The starting design is a 116-residue nanobody that sits against the C-terminal helix and a neighbouring pair of strands of its target, a thiol-disulfide isomerase/thioredoxin from Bacillaceae. Every structure and outcome here is a model's prediction, not an experimental finding.

Target: MELKKVTLEEAKEGIEQKRLYFLYLYGTNCSVCHALLPQVEDVLKDFPQITREKLNVHEIPEAAGAFSVFTIPVLLLYVNGKESIREARFVNIESFRSSLNRIVTLLD

Starting binder: QLQLVESGGGLVQAGGSMRLSCAASGTFDILATGWHRQAPGKQRELVAKINDRGTYYDDSVKGRFTISRDNTKNTVYLQMNSLKVEDTAVYYCAALAFERYIPDYWGQGTQVTVSS

Co-folded model of the target and the binder:
Amino acid sequence: MELKKVTLEEAKEGIEQKRLYFLYLYGTNCSVCHALLPQVEDVLKDFPQITREKLNVHEIPEAAGAFSVFTIPVLLLYVNGKESIREARFVNIESFRSSLNRIVTLLD
Amino acid sequence: QLQLVESGGGLVQAGGSMRLSCAASGTFDILATGWHRQAPGKQRELVAKINDRGTYYDDSVKGRFTISRDNTKNTVYLQMNSLKVEDTAVYYCAALAFERYIPDYWGQGTQVTVSS
């Protein structure tokens, strides 16, 4: 399942309105972002209750400030509007899966 | 760092009652707490949970177990009534706290043994 590409306003709305909201922050011509995204999508298939979207910070530079993005990619999970997971640089996909499973188990 | 301590386990006769406690140390706001159990040779299973939307109970304990929270003590309780031999297990609490990503918010476990 592919992540929907969103604007900054749509991402802020998702954070405010969704109990569980995932945002993938990436950029144009980012080979690491391109390689990691399918792995993130595979993990999220097991968690349909999590709204999942992506935002291109090269196309929307002000998003880097809004989400405190210093490198890409960044994986963000918001729970009740509050940032609860932030993964960057050395993303361990199985650790990310384990964290999502623990959160969903107690909240869903 | 959030620490969870389970207490209240022990030996009880079938049909009896027991209350487990899960005390959280620190100043963190706890969003959700769950009680799990692991019987010998079985996988750990969620028994009951409490979060901002309410409570949940596994079908095997519904009507017999009650989860509750005392925010003044940062403690979650599991009241277990009408205990059966098959409730024998190590009981663990797990928690989610605001503003912390910590992969292992689990207690050390407390043994509950139900004799016939």

Numbering runs sequentially along each chain, and residues belong to the binder unless assigned to the target. L31, A32 and L96 together cover a hydrophobic patch of target V79, I103, L106 and L107. K49 and N51 hydrogen-bond to the backbone where the helix ends. D52 forms a salt bridge with target R19, while R53 holds a like charge nearby. In CDR3, F98 rests on target K82, and the I102 backbone bonds to target R102. Each step alters the parent, the best design so far.

Does L31H/Y101Q leave binding intact? No, it is predicted to impair it. L31 lies against target V79 and L107, and Y101 grazes target S84, but the variant cannot be placed reliably. Added polarity at the hydrophobic patch may hurt, though neither swap is isolated.

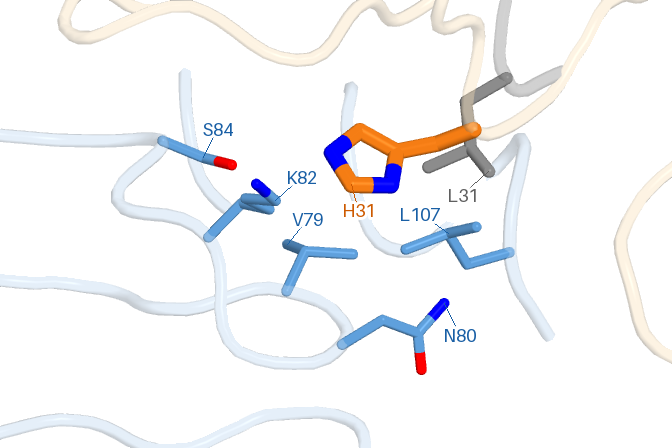
L31H beside target V79, N80 and L107, with the old side chain gray, the new one orange and target residues blue. Throughout, dashed lines are the polar contacts of just the one model drawn; a bond that most other predictions lack is treated as absent in the text.

Could F98Y/I102V boost affinity for the target? Yes, the model expects a boost, and this becomes the parent. Y98 keeps target K82, reaches target V79 and hydrogen-bonds to target N80, plausibly through its new hydroxyl. Position 102 trades its bond to target R102 for packing against target S84. Either swap could be responsible.

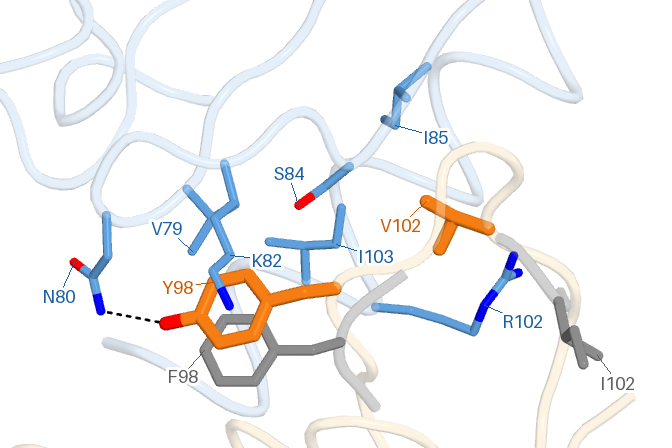
F98Y/I102V among target V79, N80, K82, S84 and R102.

Does the Y56S/P103T variant show enhanced affinity over the parent? Yes, predicted affinity is enhanced, and both swaps carry forward. Neither position touches the target steadily, before or after. However, V102 gains packing on target V79 and backbone hydrogen bonds to target E83 and S84. Meanwhile L31 leaves target L107, and D52 and Y98 lose their bonds to target N80. Removing proline may free CDR3 to pair with the target strand, although Y56S could contribute.

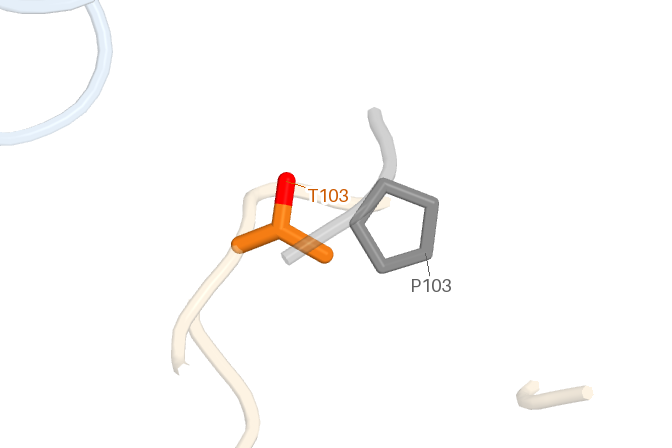
P103T, with the old binder laid onto the new pose and no target residue near enough to draw.

If I introduce L31T/A94Y, does binding go down? Yes, it is predicted to drop sharply. T31, like the parent's leucine, only skims the target. Y94 presses on target R102 and L106, but V102 loses its packing on target V79, and D104 its packing on target R102. The larger ring may displace its neighbours.

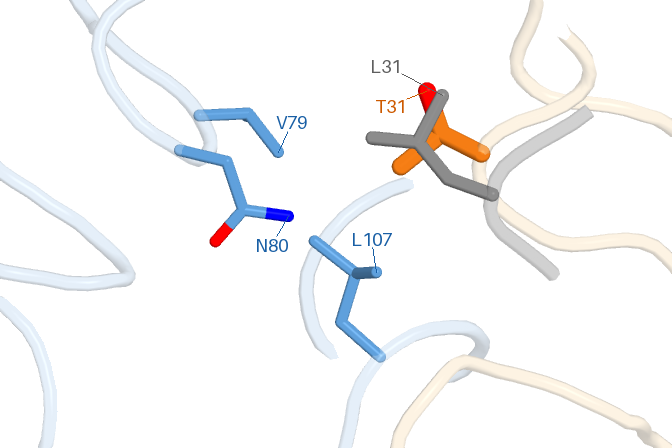
L31T near target V79, N80 and L107.

How would binding shift if the binder took on A32W/D52H? It is predicted to weaken greatly. A32 nestles against target L106 and D52 pairs with target R19, whereas the variant has no dependable pose. Crowding by tryptophan, loss of the negative charge, or both could explain this.

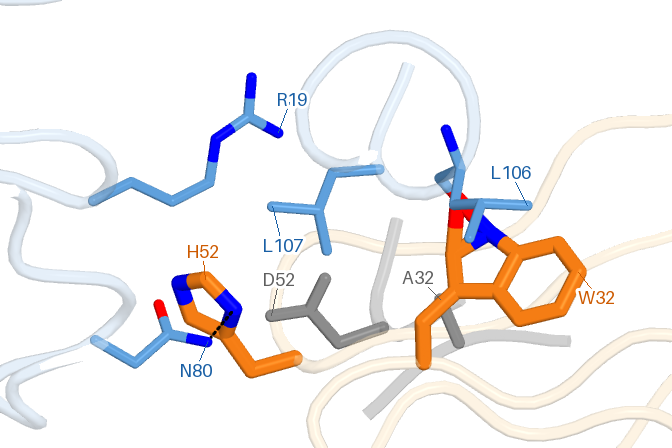
A32W/D52H with target R19, N80, L106 and L107.

Is R53D/V102N likely to strengthen binding? No, modelled binding is far weaker, with no trustworthy placement. R53D removes a like charge beside target R19, which looks helpful on paper. V102N, however, makes a residue polar where it packs on target V79 and S84, and may undo the strand pairing.

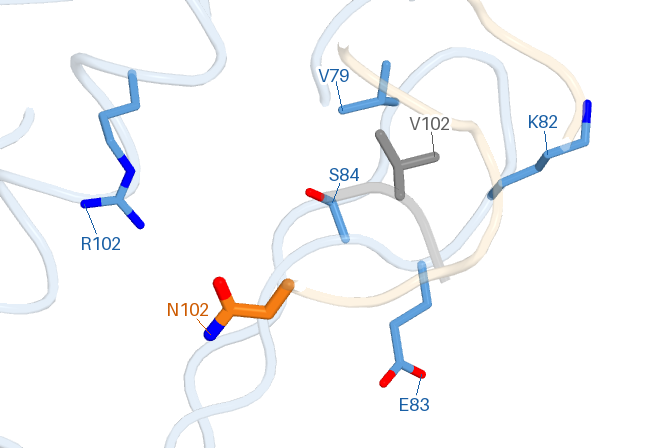
V102N laid onto the parent's pose, near target V79, E83 and S84.

Does binding survive K49W/Y101H unharmed? No, the prediction is severe impairment. In the parent, K49 bonds to the backbone of target T105 and lies along target L106, while Y101 only brushes target E83 and S84. The variant finds no clear pose. K49 has more to lose, but this pair cannot assign blame.

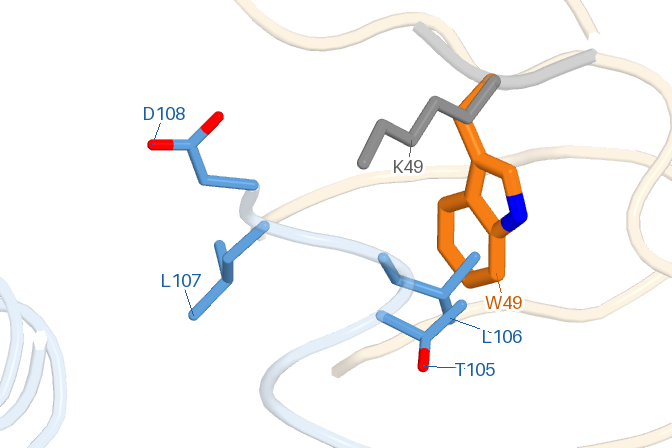
K49W laid onto the parent's pose, beside target T105 to D108.

Could A94Y alone boost affinity? No, it is expected to reduce it. Tyrosine firms up alanine's faint contact with target L106, but L96 loses target I103, and V102 loses target V79 and its bond to target S84. Bulk here seems to unsettle CDR3. The steeper fall with L31T/A94Y suggests that L31T adds a cost in that pair.

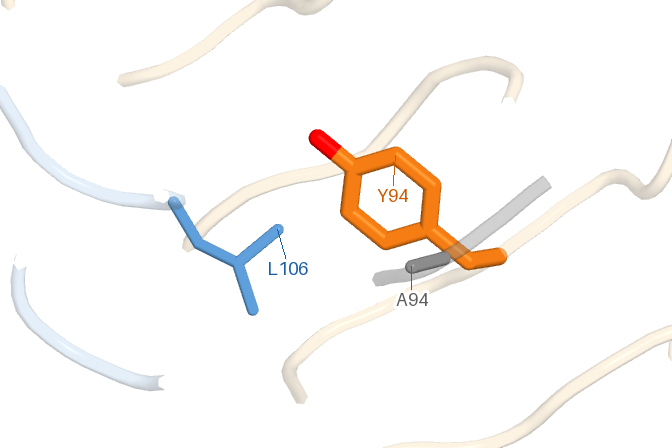
A94Y next to target L106.

Does the N51V/R53Y variant bind more tightly than the parent? No, computed affinity is greatly diminished, and no convincing pose emerges. Valine's side chain cannot replace the hydrogen bonds from N51 to the backbone of target L106 and L107. That may outweigh any relief from removing the R53 charge beside target R19.

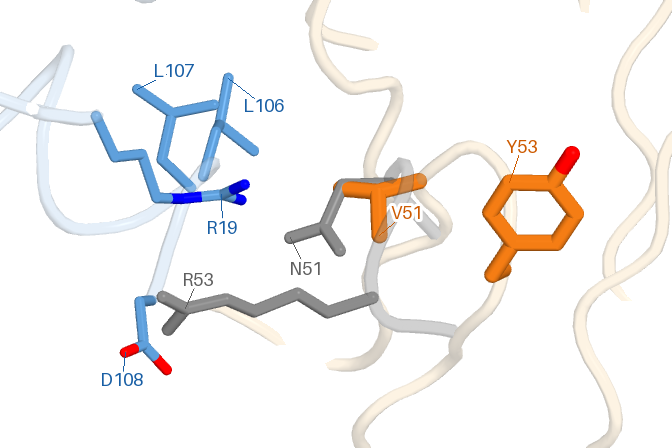
N51V/R53Y laid onto the parent's pose, with target R19, L106 and L107.

If I introduce K49W by itself, does binding fall? Yes, steeply in the model, which cannot settle on a pose. This swap is therefore damaging without Y101H. Lysine offers a slim stem to target L106 and an amine to the backbone of target T105, a combination that a rigid indole probably cannot match.

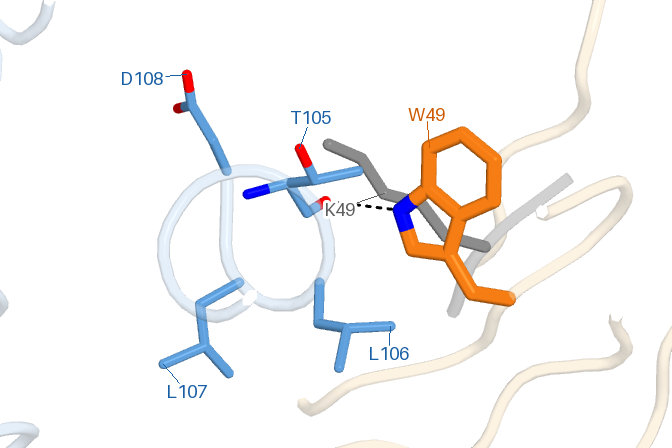
K49W with target T105, L106, L107 and D108.

How would binding respond to K49M/D52Y? It is expected to weaken greatly, and the pose becomes uncertain. Methionine resembles lysine in shape but lacks the amine that bonds to target T105, and tyrosine cannot form the salt bridge with target R19. Either loss could matter.

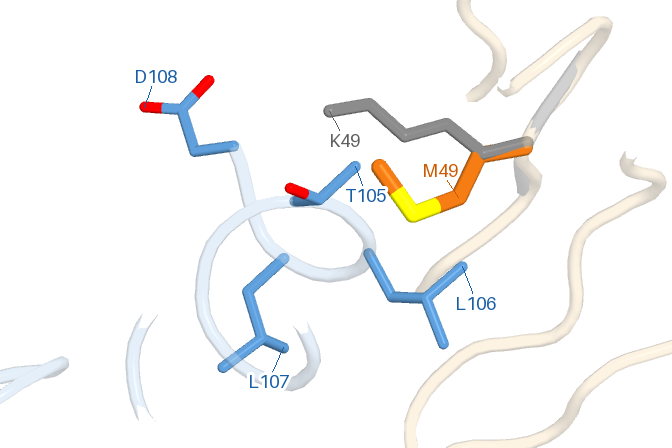
K49M laid onto the parent's pose, near target T105 and L106.

Is R53D/Y98G likely to tighten binding? No, it is predicted to be about neutral, so the parent stays. D53 gains a salt bridge with target R19, but D52 loses its own. G98 gives up most of the contact with target K82, while E99 and V102 pick that residue up. The gains and losses may simply cancel.

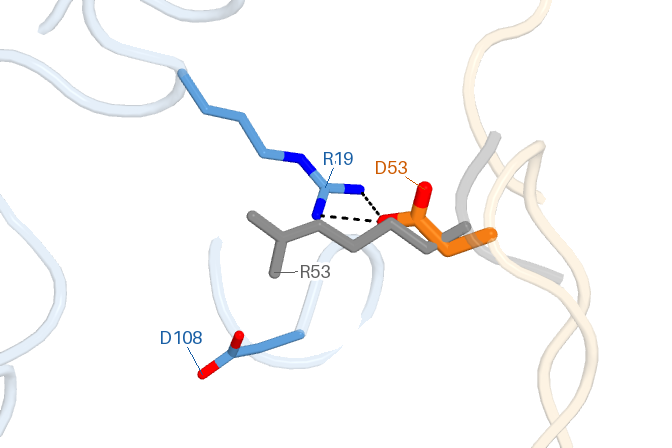
R53D beside target R19 and D108.

Does V102Q leave binding intact? No, predicted binding suffers. Valine packs on target V79 and S84 and uses its backbone to bond with target E83 and S84, whereas glutamine holds no lasting contact. The bonds from D52 and Y98 to target N80 return but do not compensate. A compact, β-branched side chain probably suits the strand pairing better.

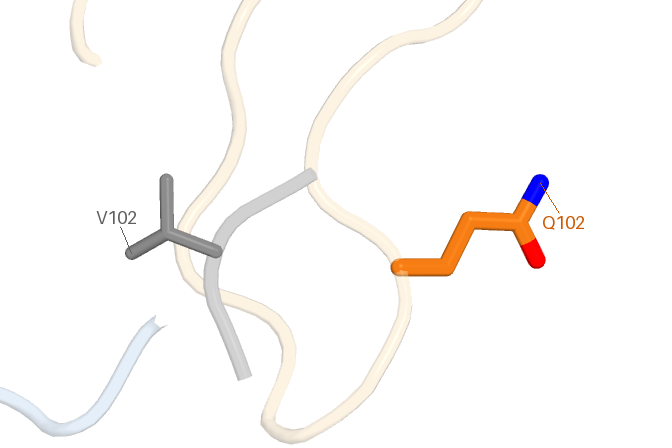
V102Q, with the old binder laid onto the new pose and no target residue within drawing range.

Could L31S/D104W raise affinity? No, the model lowers it. Position 31 remains marginal as serine. W104 lies against target R102 and L106 but forfeits the salt bridge from D104 to target R102. That charge pair may be worth more than the added packing, though L31S could share the cost.

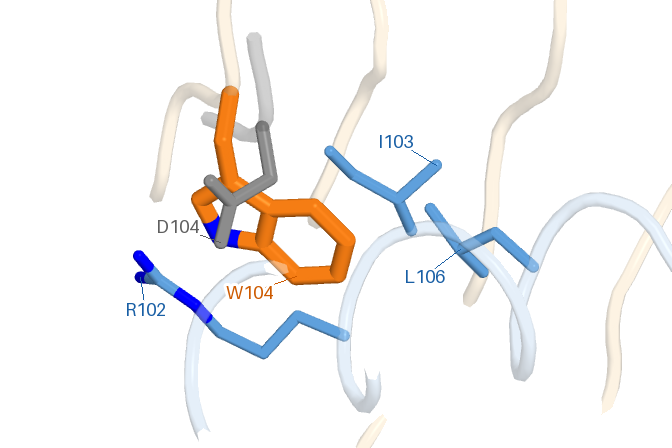
D104W with target R102, I103 and L106.

Does the L31H/V102N variant improve on the parent's affinity? No, computed affinity is diminished. H31 packs against target V79 and L107 and bonds to target N80. Yet N102 leaves the strand for a backbone bond to target R102, and N51 loses its bond to target L107. As with V102Q, lost strand pairing is a plausible cause.

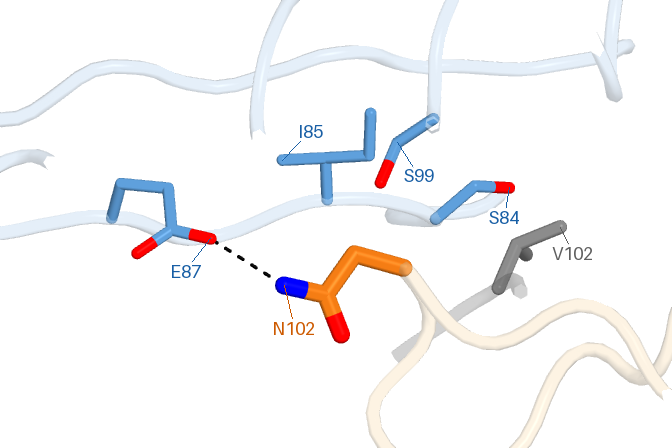
V102N, with the old binder laid onto the new pose, near target S84, I85, E87 and S99.

If I introduce A95F, does binding go down? No, it is predicted to go up, and the swap is kept. Like alanine, phenylalanine only grazes target L106, so its own contacts do not explain the gain. Elsewhere, Y101 settles on target E83, V102 on target K82 and framework W106 on target R102. The ring may help by supporting the shape of CDR3.

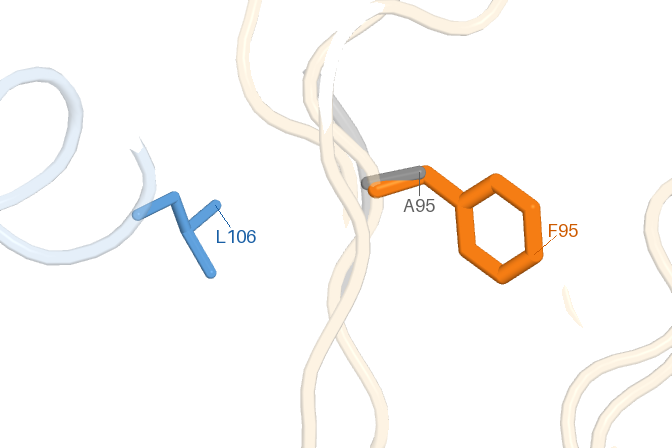
A95F near target L106.

How would binding shift with F95W/Y101R? It is predicted to strengthen, and both swaps are kept. W95 still only skims target L106, while position 101 moves its packing from target E83 to S84. Arginine might suit the nearby acidic target E83, but no salt bridge appears, and the contacts leave the cause open.

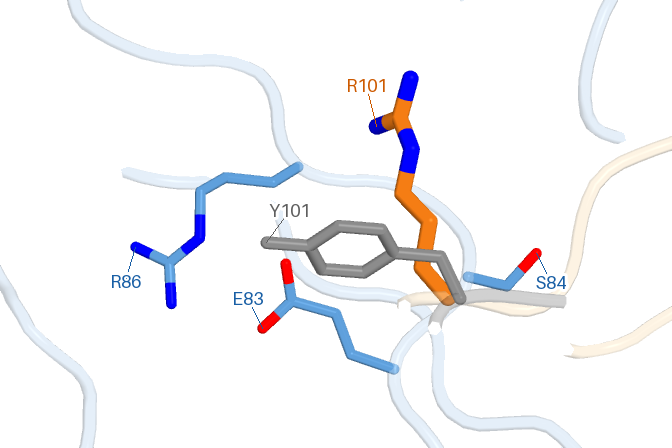
Y101R beside target E83, S84 and R86.

The best design overall carries Y56S/A95W/F98Y/Y101R/I102V/P103T. It is predicted to bind far better than the start, with a confidently modelled interface.

Final binder: QLQLVESGGGLVQAGGSMRLSCAASGTFDILATGWHRQAPGKQRELVAKINDRGTSYDDSVKGRFTISRDNTKNTVYLQMNSLKVEDTAVYYCAWLAYERRVTDYWGQGTQVTVSS

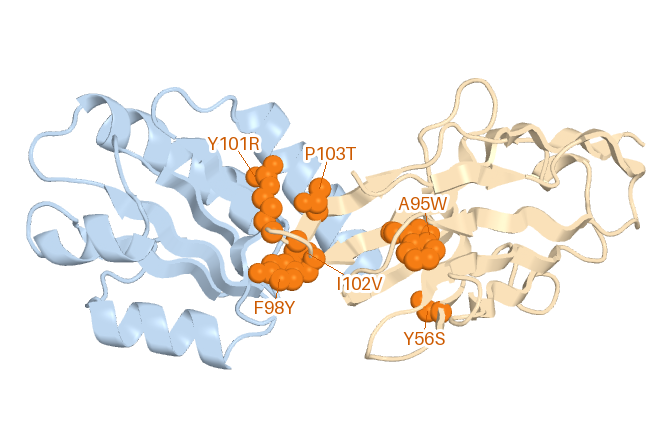
The final complex, with the target pale blue, the binder pale orange and side chains that differ from the start as orange spheres.

The predictions favor a binder that holds both the target's helix end and its adjacent strand. At the helix end, they favor the hydrogen-bond donors K49 and N51, with an aspartate nearby for target R19. Along the helix, they favor small A32 and A94 against target L106, hydrophobic L96 against target I103 and L107, and acidic D104 opposite target R102. At the strand, they favor compact V102, its backbone paired with target E83, an arrangement that appears with Y56S/P103T. An aromatic residue at 95 seems to help indirectly, while Y98 and R101 are supported only as parts of pairs. They disfavor tryptophan at 49, tyrosine at 94 and polar amides at 102. On the weaker evidence of paired swaps, they also disfavor bulk at 32, polar residues at 31, and removing the hydrogen bonds or charges at 51, 52 and 104.